# Minibinder variants against a bacterial DUF2971 domain-containing protein

The target was a DUF2971 domain-containing protein from bacteria.

Target sequence: MTLYKFRSLQNKKDYGRIIDIIENGFYCNDFLGFNDMNEGVYINNRDNTNITFLEKQKYKICSFSGVKALNSELMWGHYANTGRGVAIEINVEDSSNIKEINYDTNDNLNTMEEILTNKSKEWDYEDEYRYLSTNDLANNKVKIGKITKVYFGTPYEQLRNYKEIRKNHNALKQYHKFRDILKETCNTKGISYEDFKFNV

Starting binder sequence: FKLPDNSPSDNYTDKQVAVILYNFAESFLEMFKDDPKKYKILKKKLKIIEKYIEAGDYEKAIDTAIEYLSLARKLLRQ

This is the structural model for those sequences.
Amino acid sequence: MTLYKFRSLQNKKDYGRIIDIIENGFYCNDFLGFNDMNEGVYINNRDNTNITFLEKQKYKICSFSGVKALNSELMWGHYANTGRGVAIEINVEDSSNIKEINYDTNDNLNTMEEILTNKSKEWDYEDEYRYLSTNDLANNKVKIGKITKVYFGTPYEQLRNYKEIRKNHNALKQYHKFRDILKETCNTKGISYEDFKFNV
Amino acid sequence: FKLPDNSPSDNYTDKQVAVILYNFAESFLEMFKDDPKKYKILKKKLKIIEKYIEAGDYEKAIDTAIEYLSLARKLLRQ
Repeated sequence: MTLYKFRSLQNKKDYGRIIDIIENGFYCNDFLGFNDMNEGVYINNRDNTNITFLEKQKYKICSFSGVKALNSELMWGHYANTGRGVAIEINVEDSSNIKEINYDTNDNLNTMEEILTNKSKEWDYEDEYRYLSTNDLANNKVKIGKITKVYFGTPYEQLRNYKEIRKNHNALKQYHKFRDILKETCNTKGISYEDFKFNV
Repeated sequence: FKLPDNSPSDNYTDKQVAVILYNFAESFLEMFKDDPKKYKILKKKLKIIEKYIEAGDYEKAIDTAIEYLSLARKLLRQ
């Protein structure tokens, strides 16, 4: 199973965060039941149940994408800084706590795991998978597998005058600086990489 | 109500980033254990990064760590 994680690569702090992923694994957010999220747009009240009585369990949550998301301009736009970023490819070795998001909503959601693994259909472009566990994690990090490849975004690079655009756009110049630095890191770590291009 | 954040965690402090990059820089020293001259060059720069972290100058620590990594890669090619 191959999963992807989209990240910004705009500056030295973004570079440091990607190094943390490579060296230490993926950060998992803490989630305490619905009682900590008292203004949820996702909470569907058509079940008319007292869902606020579900137990206050501390979940560790980290989101990933499947291969469908790699070809999504929305994913690069939302999660890779409008293409000045990366998609990190993971070959999953331990899938025991990875759940695929269900986009065909069922009104009968009875457990916290069921609630946390359902999204409305308008989000299906994310092709989302979640690491989801109540287990403690050292430093809130999870390693699900081996990082095998880094895809680099190529915003505007199809344009004939891209070199002129790049020279006059500080954010693109800075992205190219850190893209080169991270490519050198990939070479040192034995991680393959390529500049991503959408299939036409 | 917002769902759990699907985006990357961006709540890393400058100190955390500096420490992450220091540890990554330190991991390169083992690659030079059989070349005392290159080892000494990198070790000296690693101590400068450490001093910036101890002084709370995390911006300079991060900048120096990136310079260290560039230097280490250049030394690997020699």

All structures and outcomes below were predicted computationally, and none was tested in the laboratory.

## Design 1

The changes p.Pro8Ser, p.Tyr12Gly, p.Asp14Pro and p.Leu21Val were predicted to impair binding severely relative to the starting binder, which remained the reference. The variant could not be placed reliably on the target. Originally, binder Tyr12 had hydrogen-bonded to target Asp20, Asp14 had paired with target Lys13, and Leu21 had rested against target Tyr15, Gly16 and Ile19. Glycine and proline cannot supply those polar side-chain interactions, although no single change could be blamed.

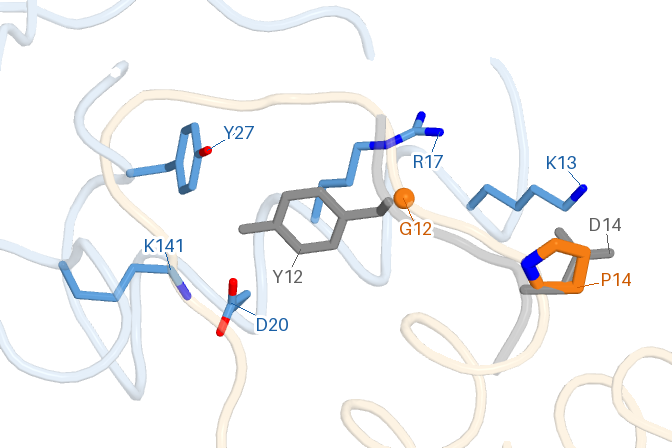
Changes p.Tyr12Gly and p.Asp14Pro on the reference pose near target Lys13, Arg17 and Asp20, with old side chains gray, new ones orange and target residues blue. Dashes in these pictures mark polar contacts in a single prediction; the text goes by what most predictions agree on, which may be fewer bonds.

## Design 2

With p.Lys2Glu and p.Asp5His, the binder outperformed the reference in silico and replaced it. Neither position, both in the binder's N-terminal loop, had held a steady contact. In a shifted pose, Glu2 lay against target Trp123 and hydrogen-bonded to it, while His5 met target Glu128, an acidic neighbour that may suit histidine better than aspartate. Binder Ile66 also reached target Tyr15.

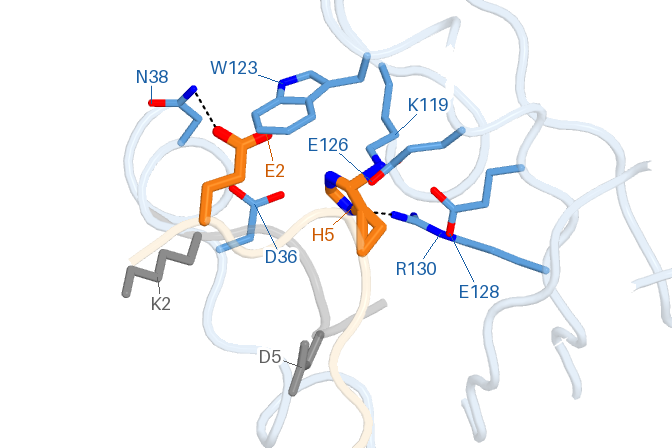
Changes p.Lys2Glu and p.Asp5His in the new pose, near target Trp123 and Glu128.

## Design 3

Predicted binding was much weaker with p.Glu2Leu, p.His5Asn, p.Tyr12Glu and p.Ile20Leu. No dependable pose emerged. Leucine could not reproduce Glu2's hydrogen bond to target Trp123, and Glu12 would probably have faced a like charge at target Asp20. Binder Ile20's fit against target Ile19 and Asp20 may also have been disturbed.

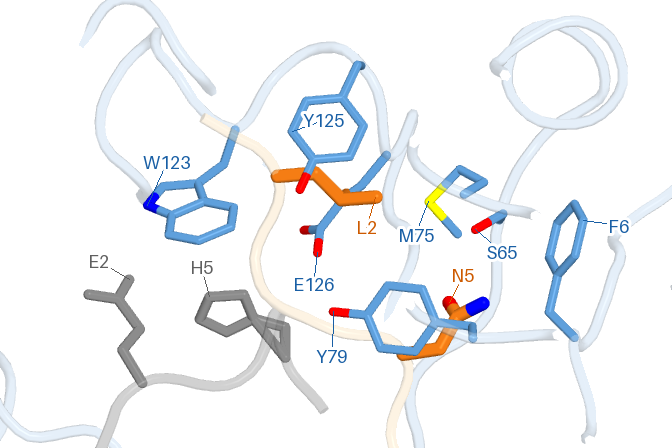
Changes p.Glu2Leu and p.His5Asn on the reference pose, near target Tyr79 and Trp123.

## Design 4

The pair p.Pro8Lys and p.Asp63Glu underperformed heavily in silico. The pose moved, and the backbone of binder Lys8 hydrogen-bonded to target Tyr27. In helix 3, Glu63 kept the salt bridge to target Lys12 but lost aspartate's packing against it, and binder Glu59 lost its bridge to target Lys13. Those losses may have outweighed the new bond.

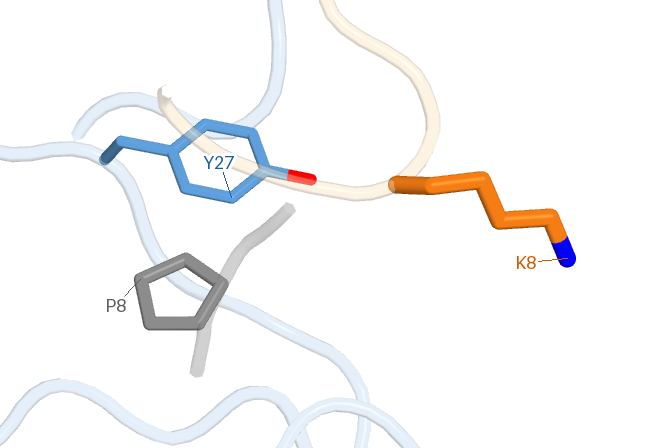
Change p.Pro8Lys in the new pose, beside target Tyr27.

## Design 5

Alone, p.Phe28Leu left predicted binding about the same and was not kept. The smaller helix 1 side chain only grazed target Thr188, but binder Met31 gained contact with that threonine, perhaps compensating for the missing ring.

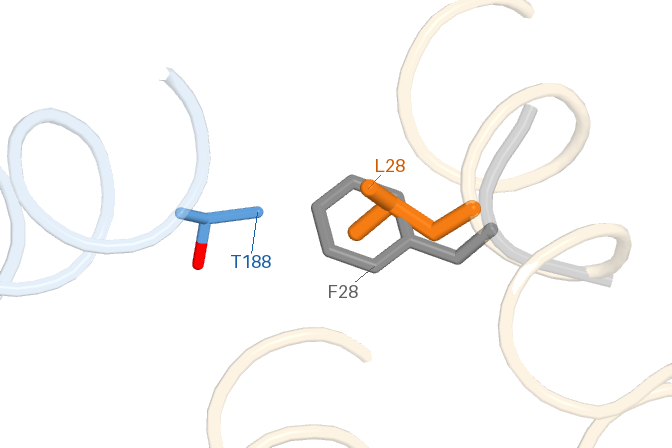
Change p.Phe28Leu beside target Thr188.

## Design 6

The variant carrying p.Leu3Phe, p.Ile20Val, p.Phe24Tyr and p.Asp63Ala was expected to be a far weaker binder. Binder Phe3 gained contacts with target Phe31, Phe34, Leu116 and Arg130, while Val20 and Tyr24 in helix 1 kept their predecessors' partners. The clearest loss was the salt bridge from position 63 to target Lys12, a plausible cause that was not tested separately.

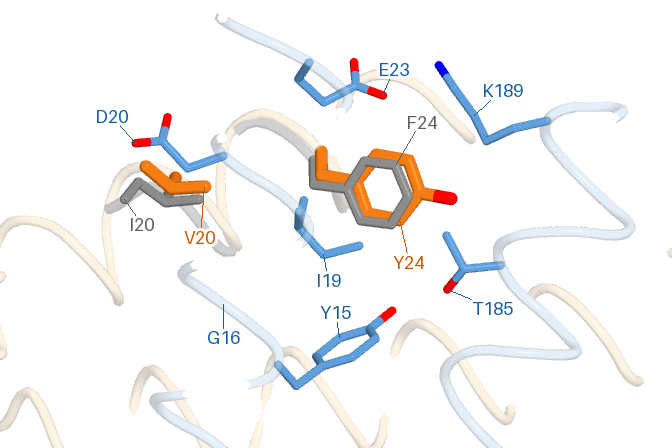
Changes p.Ile20Val and p.Phe24Tyr near target Ile19, Asp20, Glu23 and Thr185.

## Design 7

Together, p.Phe1Tyr, p.Ser9Asp, p.Phe28Ile and p.Ile66Tyr were predicted to impair binding greatly. Binder Tyr1 found no lasting partner, Asp9 met target Tyr27, and Ile28 stayed on target Thr188. Tyr66 reached target Phe178 and Ile181, but binder Leu21 lost target Gly16 and Ile19. The bulkier ring on helix 3 may have eased helix 1 out of place.

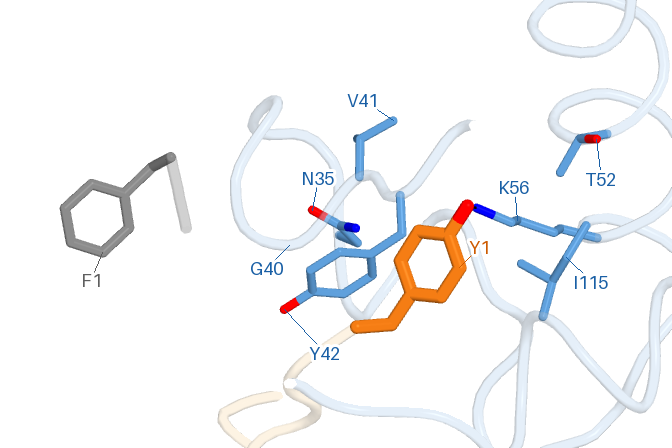
Change p.Phe1Tyr in the new pose, near target Asn35, Val41 and Tyr42.

## Design 8

The combination p.Phe1Met, p.Glu2Ser, p.Leu3Phe and p.Val19Lys roughly matched the reference in silico and was not retained. Binder position 2 lost its hold on target Trp123, while Phe3 settled against target Phe31 and Leu116, possibly an even trade. Binder Met1 and Lys19 made no persistent contact.

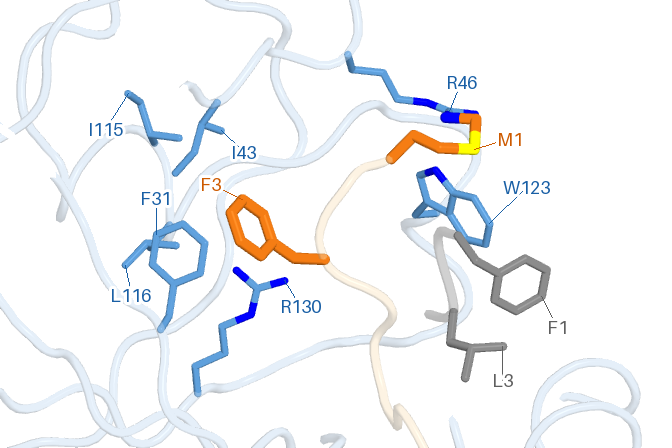
Changes p.Phe1Met and p.Leu3Phe in the new pose, near target Phe31, Leu116 and Arg130.

## Design 9

With p.Pro4Arg, p.Asn6Val, p.Leu21His and p.Ile66Trp, predicted binding was far weaker. The binder's placement became uncertain. Its Leu21 and Ile66 had both rested on target Tyr15, so a polar histidine and a bulky tryptophan may have spoiled that shared hydrophobic patch. The two loop positions had offered little contact to lose.

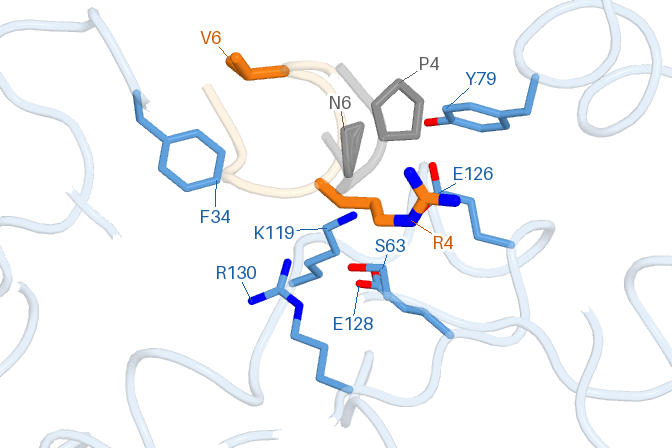
Changes p.Pro4Arg and p.Asn6Val near target Phe34, Ser63 and Tyr79.

## Design 10

The changes p.Leu3His, p.His5Asp, p.Phe28Leu and p.Ser70Leu were predicted to improve binding, and all entered the reference. On helix 3, Leu70 reached target Ile181 and Glu184, where the small, polar serine had made no steady contact. Binder His3 and Asp5 had no regular partners, and Leu28 stayed on target Thr188. The pose shifted, bringing binder Phe1 onto target Ser63, Phe64 and Met75. Added hydrophobic packing plausibly helped, but the credit could not be assigned to one change.

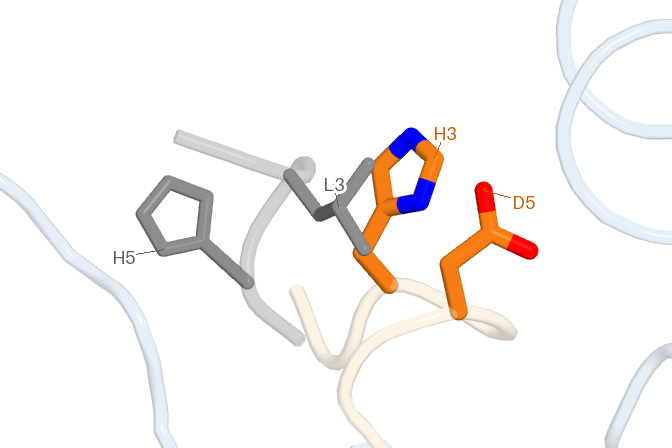
Changes p.Leu3His and p.His5Asp in the new pose, with no target residue near enough to draw.

## Design 11

Predicted binding was essentially unchanged by p.Tyr12Lys, so tyrosine stayed. It had hydrogen-bonded to target Asp20 and Lys141. Lysine instead formed a salt bridge with the aspartate but sat near the positive charge of target Lys141, so attraction and repulsion may have cancelled.

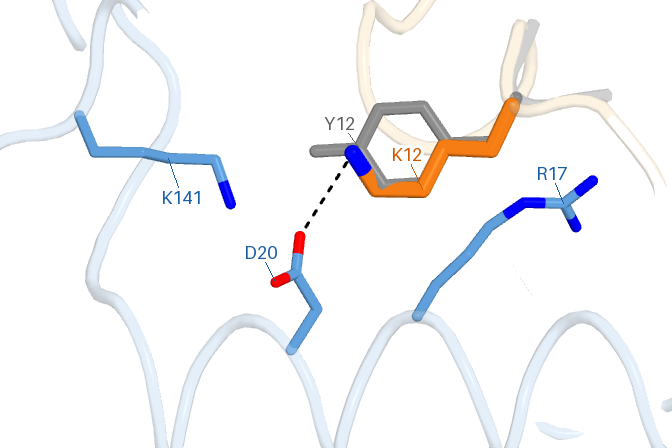
Change p.Tyr12Lys among target Arg17, Asp20 and Lys141.

## Design 12

The p.Val17Leu variant performed much like the reference in silico and was set aside. The longer helix 1 side chain made fuller contact with target Lys13, Gly16 and Arg17, and binder Asp10 gained a salt bridge to that arginine. The contacts did not explain the lack of benefit.

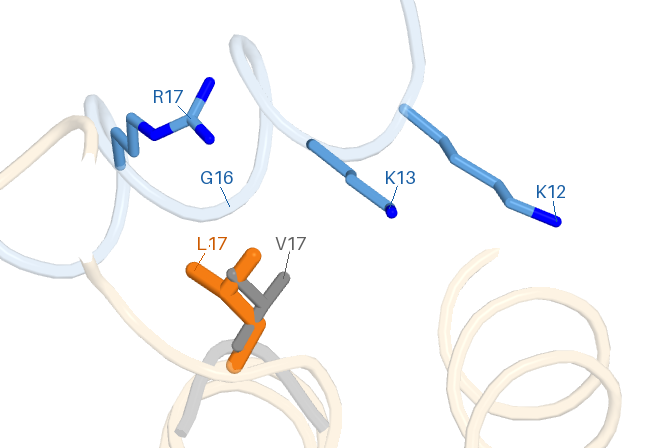
Change p.Val17Leu near target Lys12, Lys13, Gly16 and Arg17.

## Design 13

A much weaker binder was expected from p.Ser9Glu, p.Ile20Val, p.Leu21Val and p.Phe24Ile. The modelled complex was unreliable. Three helix 1 side chains shrank at once, including Phe24, which had spanned target Ile19, Glu23, Thr185 and Lys189. The replacements probably left gaps, and extra beta-branched residues may also have destabilized the helix.

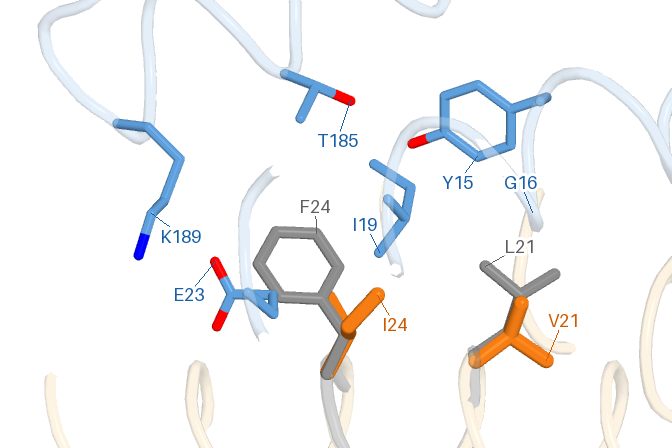
Changes p.Leu21Val and p.Phe24Ile on the reference pose, near target Tyr15, Ile19 and Thr185.

## Design 14

The set p.Glu2Ala, p.Asn6Gly, p.Ile20His and p.Leu21Val underperformed by a wide margin in silico. Alanine removed binder Glu2's salt bridge to target Lys5, while His20 still met target Asp20. Val21 lost target Tyr15 and Ile19 and only brushed target Gly16, suggesting that valine was too short for this surface.

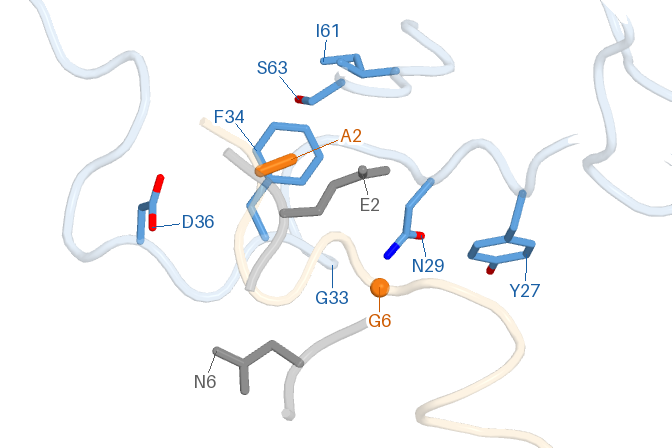
Changes p.Glu2Ala and p.Asn6Gly near target Asn29, Phe34 and Ser63.

## Design 15

By itself, p.Glu2Pro made little difference to predicted binding and was not adopted. The salt bridge to target Lys5 disappeared, and binder Phe1 left its patch as the pose moved, while binder Arg77 paired with target Glu184. These loop contacts seemed replaceable, which pointed toward the other changes in design 14.

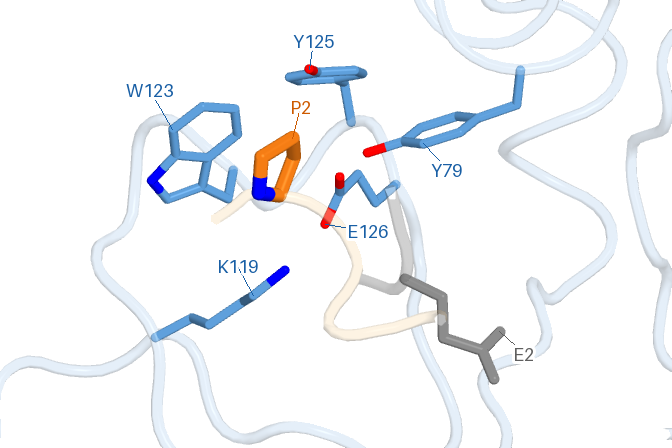
Change p.Glu2Pro in the new pose, near target Lys119 and Trp123.

## Design 16

Predicted binding was stronger with p.Leu69Val, and this variant became the reference. The helix 3 leucine had leaned on target Tyr15, whereas valine only skimmed target Tyr15 and Thr185. In the shifted pose, binder Asn6 met target Tyr79, and Phe1 left target Ser63, Phe64 and Met75. A smaller side chain may have let the helices settle better, though the contacts offered no clear explanation.

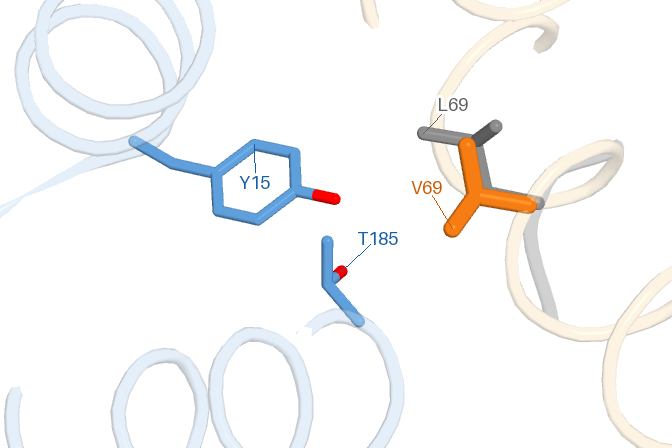
Change p.Leu69Val near target Tyr15 and Thr185.

## Design 17

The change p.Asn6Asp was about neutral in silico and was not carried forward. This loop residue exchanged packing against target Tyr79 for a salt bridge with target Lys5, apparently of similar worth.

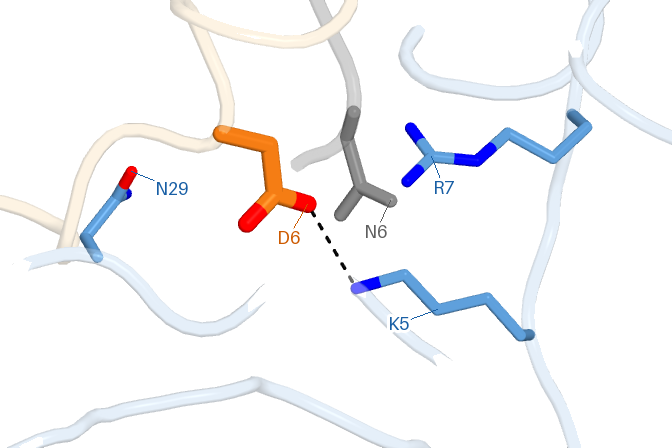
Change p.Asn6Asp in the new pose, near target Lys5, Arg7 and Asn29.

## Design 18

Combining p.Asp5Leu, p.Asn6Leu, p.Leu21Val and p.Leu76Val was predicted to impair binding. Binder Leu6 stayed on target Tyr79, but Leu5 could not keep aspartate's salt bridge to target Lys5. Val21 again fell short of target Tyr15 and Ile19, and Val76 lost target Thr188. Any of these losses could have contributed.

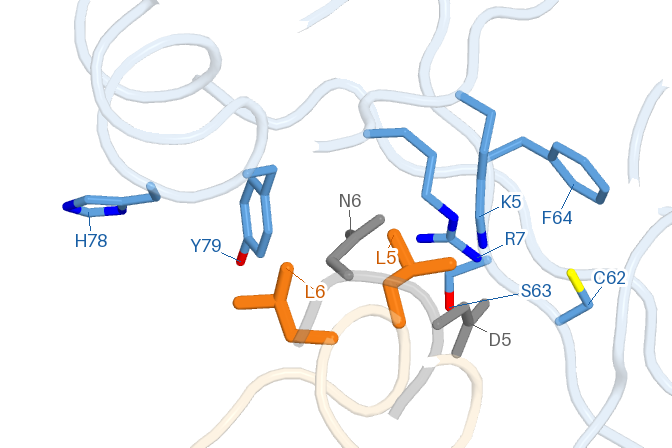
Changes p.Asp5Leu and p.Asn6Leu near target Lys5, Ser63 and Tyr79.

## Final reference

Design 16 was the best overall, with a confidently modelled interface and much stronger predicted binding than the start. It carried p.Lys2Glu, p.Leu3His, p.Phe28Leu, p.Leu69Val and p.Ser70Leu, position 5 having returned to aspartate.

Final binder sequence: FEHPDNSPSDNYTDKQVAVILYNFAESLLEMFKDDPKKYKILKKKLKIIEKYIEAGDYEKAIDTAIEYVLLARKLLRQ

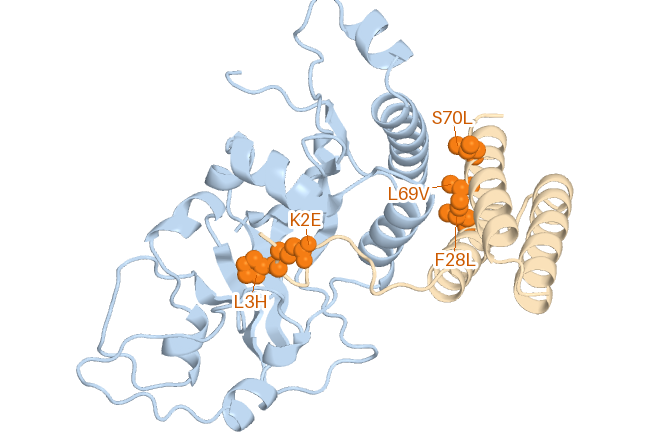
The final complex, with the target pale blue, the binder pale orange and side chains that differ from the start as orange spheres.

## What the predictions favored

The predictions favored a hydrophobic binder face across helices 1 and 3: Ile20 against target Asp20, Leu21 on target Tyr15, Gly16 and Ile19, Phe24 between target Ile19 and Thr185, and aliphatic Ile66 and Leu70 reaching target Ile181. Valine was preferred to leucine at binder position 69, the only gain traced to a single change.

Around that face, the favored designs paired binder Asp14 with target Lys13, and binder Glu59 and Asp63 with target Lys12. Binder position 12 offered a hydrogen-bond donor to target Asp20, with tyrosine and lysine serving about equally. The N-terminal loop changed partners readily, and extra contacts there did not reliably help.

The predictions argued against valine or histidine at binder position 21, glycine or glutamate at 12, large aromatics at 66, and replacing Ile20, Phe24 or Asp63. Each of these appeared only alongside other changes, so their individual costs remained inferences.